This site on a protein-tyrosine-phosphatase asks a binder to cover hydrophobic and aromatic side chains while accommodating the acidic and basic residues around them, which are costly to remove from water without a partner.

Target sequence: MFDSILVVCVGNICRSPTGERLLKQVLPAKKVASAGVGALVGKPADAMATDVANKHDLSLEGHVAQQLTSALCRQYDLILVMEKEHIEAVCRIAPEVRGKTMLFGRWLEQQEIADPYRKSREAFEFVYSQLEQSAQKWVQVLSR

Starting minibinder, 71 residues: DEEEEGESSRELLRRLYRELARYFARRSGLSEWEVKSMAKGVMLELIAAWAERDLTAREAERLARRLARRR

The binder initially met the target mainly through helix 2, with a small contribution from helix 1. All structures and outcomes below are a structural model's predictions, plausible but untested. Substitutions always refer to the binder.

## Round 1: S31->N and S37->T

Together, S31->N and S37->T gave a large predicted loss against the starting design. Loop residue S31 had only grazed target E96, whereas S37 in helix 2 had hydrogen-bonded to the E96 backbone and nestled against target V97, G99 and K100. No reliable pose emerged. Threonine's extra methyl may have crowded that loop, but neither substitution was isolated.

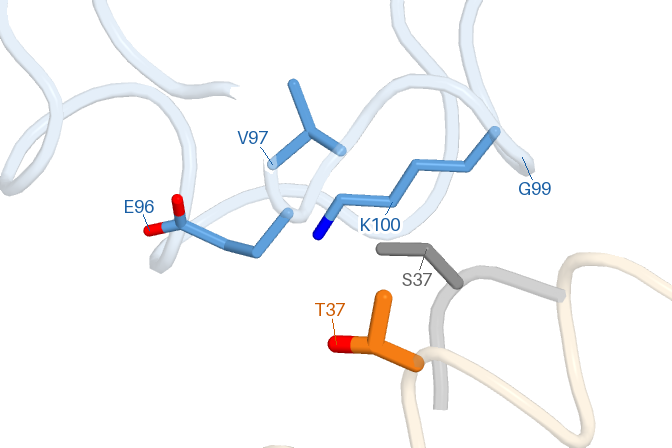
S37->T beside target E96, V97, G99 and K100, with the old side chain gray, the new one orange and target residues blue. In every panel, a dashed line is a polar contact in that particular model; the discussion ignores those that don't recur across predictions.

## Round 2: E34->K and A48->Y

With E34->K and A48->Y in helix 2, predicted affinity decreased sharply. E34 had rested against target E96, and A48 against target W107. The binder adopted a different pose, in which K34 formed salt bridges with target D3 and D77 and Y48 had no consistent partner. Either charge reversal or added bulk could have displaced it.

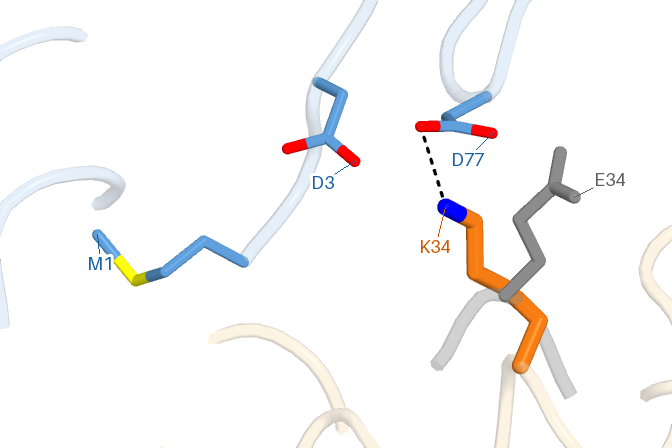
E34->K with target M1, D3 and D77, the old binder overlaid on the new pose.

## Round 3: S37->H

S37->H was predicted to impair binding severely. Serine's contacts with target E96, V97, G99 and K100 gave way to an uncertain pose, suggesting too little room for a ring.

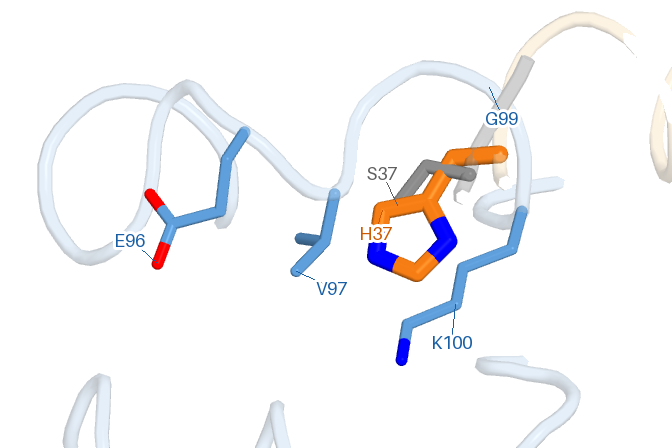
S37->H beside target E96, V97, G99 and K100.

## Round 4: S37->A and I47->M

S37->A with I47->M produced a predicted gain and became the best design so far. Alanine gave up the hydrogen bond to target E96 but stayed against V97, G99 and K100. Farther along helix 2, flexible methionine kept target F2 and exchanged M1 and V141 for L142. Binder S9 also reached target R144, and binder M43 reached target M1. The hydrogen bond appeared dispensable, though credit could not be divided between the substitutions.

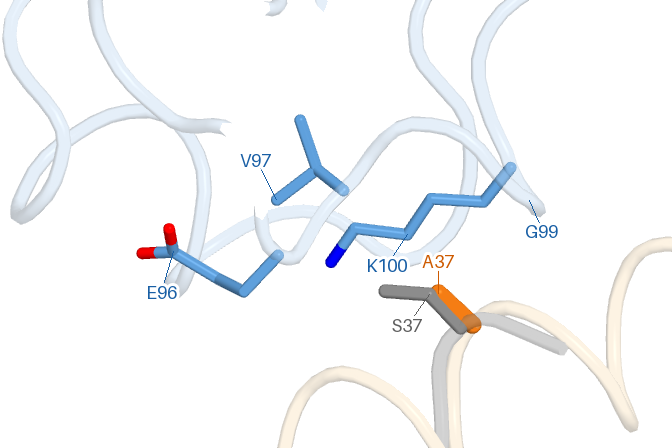
S37->A beside target E96, V97, G99 and K100.

## Round 5: S9->Y

S9->Y in helix 1 left predicted affinity about the same and was not kept. Tyrosine lay against target R144, as serine had. Binder E45 gained a salt bridge with target R106 while M43 lost target M1, with no net benefit.

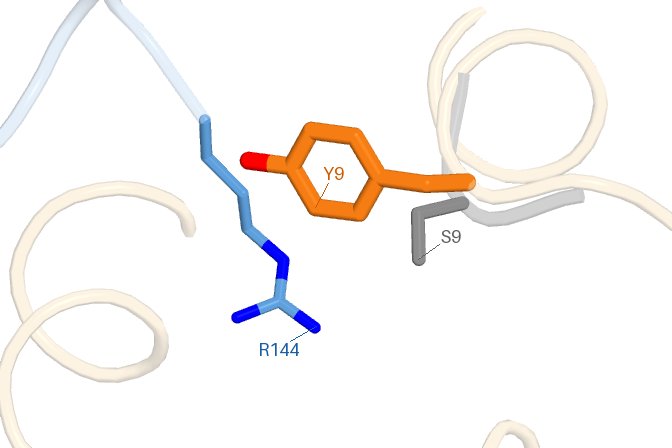
S9->Y beside target R144.

## Round 6: M38->L

M38->L in helix 2 made little predicted difference and was set aside. Both side chains only brushed target G99, consistent with a peripheral position. Binder M43 again lost target M1.

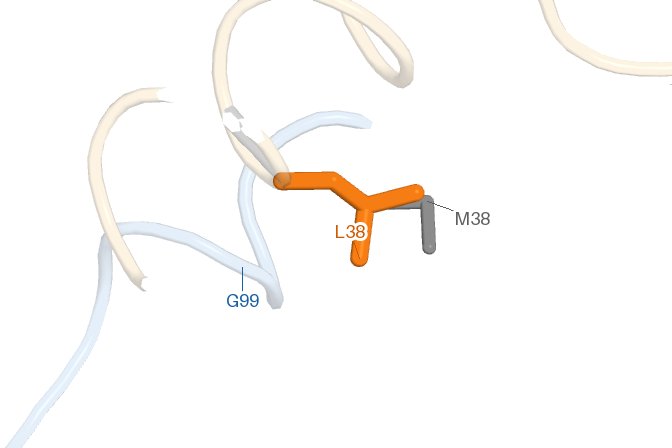
M38->L beside target G99.

## Round 7: L44->I and D54->E

Pairing L44->I with D54->E brought a large predicted loss. In helix 2, isoleucine retained target F2, M102, W107 and W138 and added L78. Loop residue E54 preserved the salt bridge to target R144. New polar contacts formed with target D3, K100 and R106, but binder S9 and Y17 lost target R144 and M1, respectively. Helix 1 may have shifted, although the contacts did not explain so large a loss.

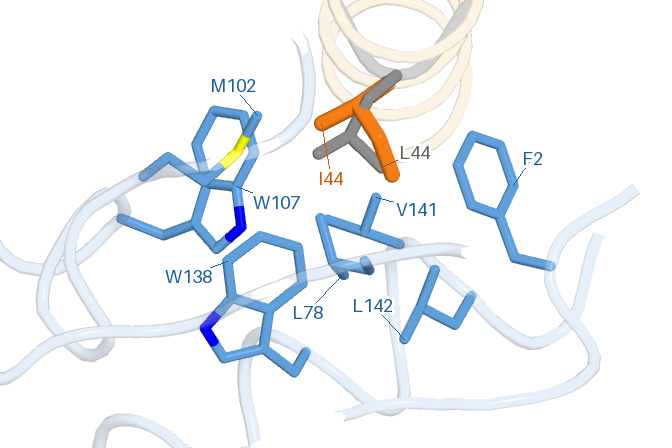
L44->I among target F2, L78, M102, W107 and W138.

## Round 8: R10->K and E34->D

R10->K and E34->D greatly decreased predicted affinity despite preserving charge. Position 10 in helix 1 lost its faint contact with target R144, and the shorter D34 scarcely reached target E96. Binder A37 and K40 also lost target V97 and K100, respectively. Reach may have mattered, but either substitution could have been responsible.

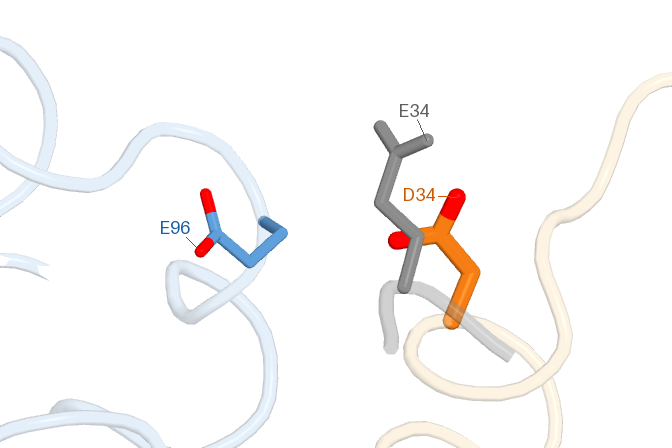
E34->D beside target E96.

## Round 9: A37->K

A37->K caused a steep predicted loss. Of alanine's target partners V97, G99 and K100, lysine retained only G99. Binder W33, E34 and K40 lost packing against target R74, E96 and D77, respectively, as though the long, charged side chain had pushed this stretch of helix away.

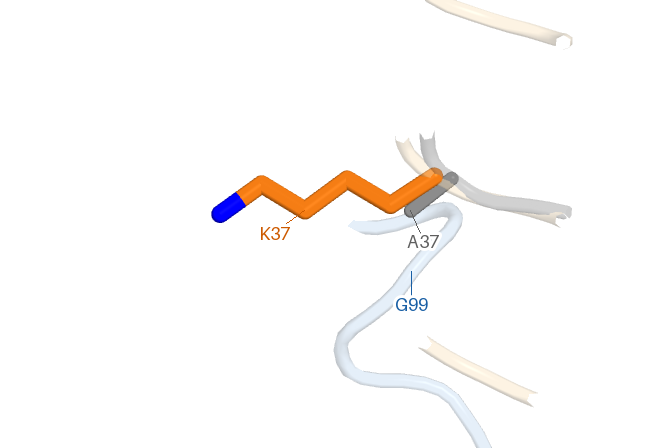
A37->K with target G99, the old binder overlaid on the new pose.

## Round 10: W50->E

After W50->E in helix 2, predicted affinity decreased sharply. Tryptophan had lain against target R144, and the variant could not be placed reliably. Although glutamate can pair with arginine, a broad aromatic surface seemed to suit this one better.

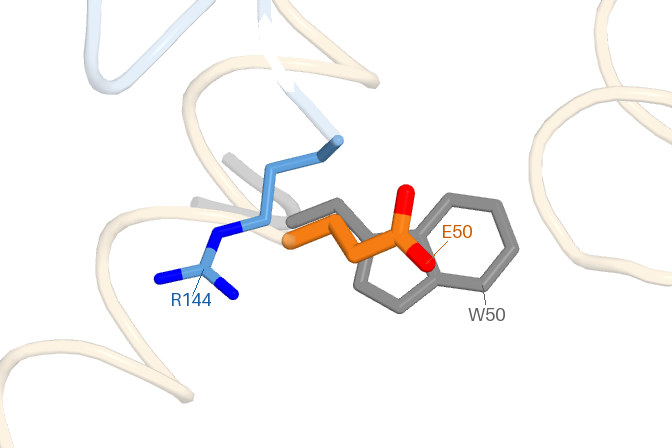
W50->E beside target R144.

## Round 11: K40->L

K40->L in helix 2 was predicted to impair binding greatly. Lysine had packed against target F2, D77 and K100 and formed a salt bridge with D77. Leucine kept only F2, and binder W33, E34 and A37 each lost a contact. The position probably needed both lysine's hydrocarbon stem and its charged tip.

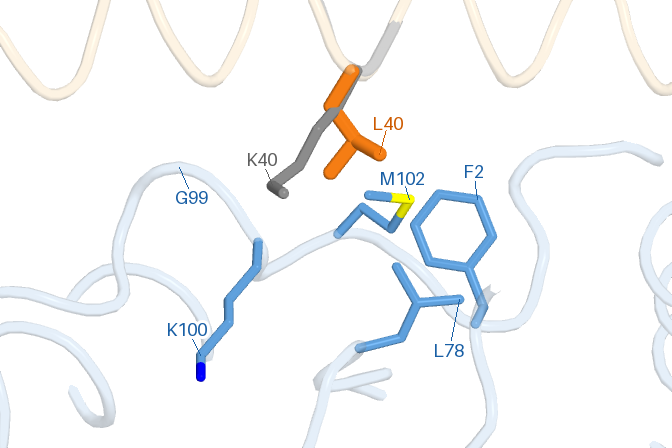
K40->L with target F2, L78, G99, K100 and M102, the old binder overlaid on the new pose.

## Round 12: E34->D and G41->N

E34->D combined with G41->N gave a predicted loss. In helix 2, G41 had hardly met target G99, while asparagine hydrogen-bonded to that residue's backbone and to target R106. However, D34 lost target E96, W33 lost target R74, and A37 lost target V97 and K100. The new hydrogen bonds apparently did not repay the lost packing, whichever substitution caused it.

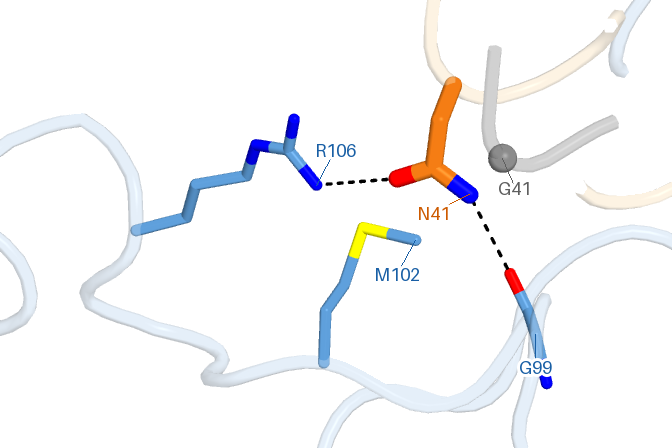
G41->N beside target G99, M102 and R106.

## Round 13: L13->Y and L44->Y

L13->Y and L44->Y led to a large predicted loss. L13 in helix 1 had touched target R144, and L44 had sat among target F2, M102, W107 and W138. No dependable pose remained. Tyrosine may have been too large and polar for that cluster, though position 13 could also have contributed.

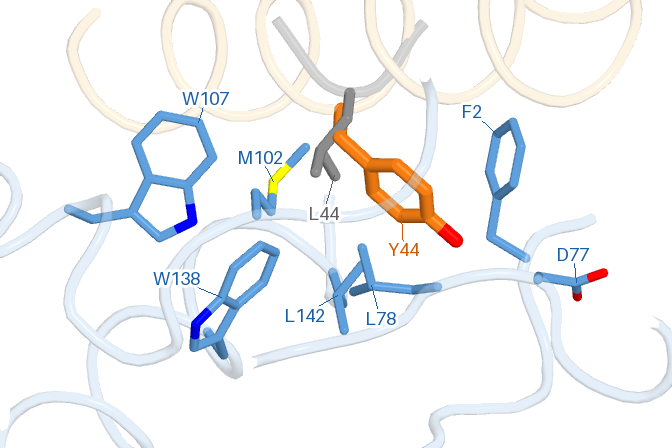
L44->Y among target F2, L78, M102, W107 and W138.

## Round 14: L44->I

L44->I alone was predicted to improve binding, and it joined A37 and M47 in the best design so far. Isoleucine kept leucine's four hydrophobic partners and added target L78, suggesting that its branching fitted better. The salt bridge from binder E45 to target R106 also formed, but it had accompanied neutral and losing variants too. Because round 7 differed only by D54->E, that substitution was implicated in the earlier loss.

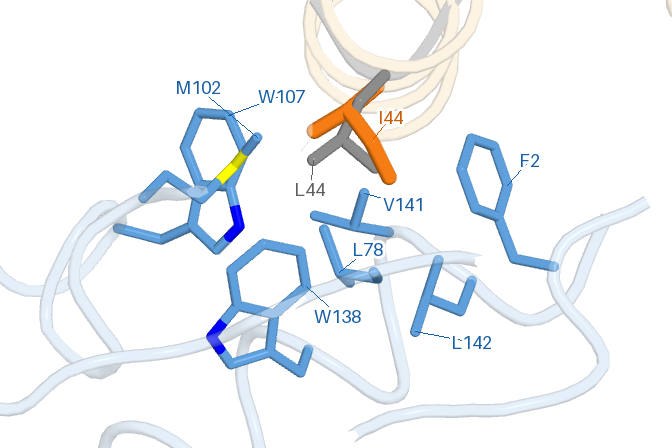
L44->I among target F2, L78, M102, W107 and W138.

## Round 15: M43->V

With M43->V in helix 2, predicted affinity was essentially unchanged, and methionine stayed. Both residues contacted target M1 and F2, so a smaller hydrophobic side chain seemed sufficient.

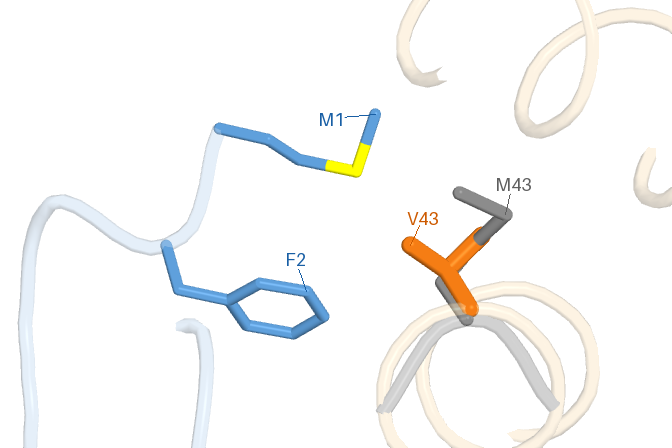
M43->V beside target M1 and F2.

## Round 16: S9->Y

S9->Y, now alongside I44, yielded no clear predicted gain or loss and was not retained. Tyrosine turned a glancing contact with target R144 into fuller packing, but binder L13 lost that same arginine, perhaps cancelling any benefit.

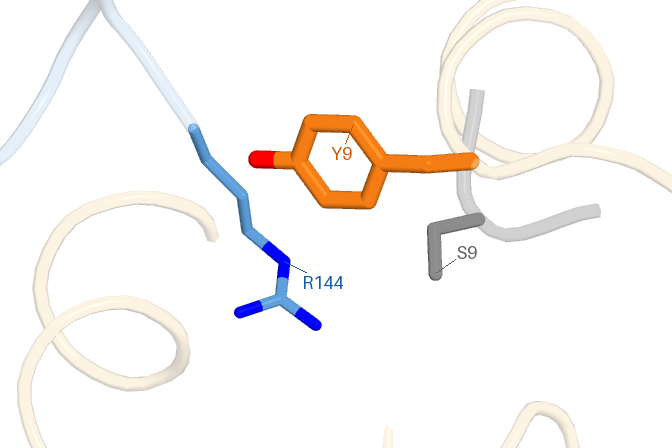
S9->Y beside target R144.

## Round 17: E34->F and E45->F

E34->F and E45->F in helix 2 were predicted to impair binding severely. F34 still contacted target E96, while F45 replaced the salt bridge to target R106 with packing, and binder M47 lost target L142. Phenylalanine may have suited these charged surroundings poorly, but the two effects were not separated.

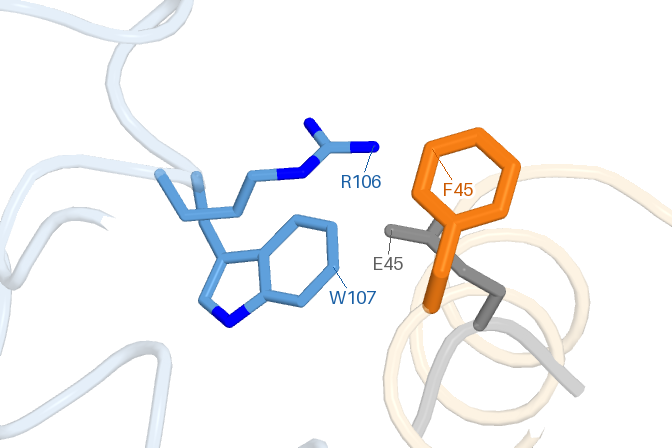
E45->F beside target R106 and W107.

## The resulting design

The overall best came from round 14. It carried S37->A, L44->I and I47->M, with a confidently modelled interface and a large predicted gain over the start.

Final sequence: DEEEEGESSRELLRRLYRELARYFARRSGLSEWEVKAMAKGVMIELMAAWAERDLTAREAERLARRLARRR

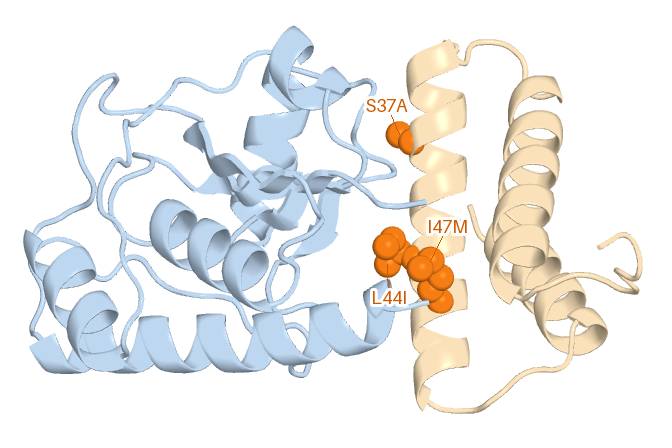
The final complex, with the target pale blue, the binder pale orange and the side chains that differ from the start as orange spheres.

The predictions favored a helix with a closely fitted aliphatic center: isoleucine at 44 against target F2, L78, M102, W107 and W138, and methionine at 47 against F2 and L142. They favored a small residue at 37, facing the target loop around G99, although A37 and M47 were supported only as a pair. Around this center, the preferred design kept K40 paired with target D77, aromatic W50 against target R144, and aspartate at 54. Support was less direct for E34 near target E96 and E45 near target R106, since neither was changed alone. Positions 9, 38 and 43 tolerated the substitutions tried.

The predictions argued against bulk at 37, leucine in place of the lysine at 40, and glutamate at 50 or 54, and more tentatively against tyrosine at 44 or 48. They favored preserving close packing along helix 2 over adding polar contacts at its expense.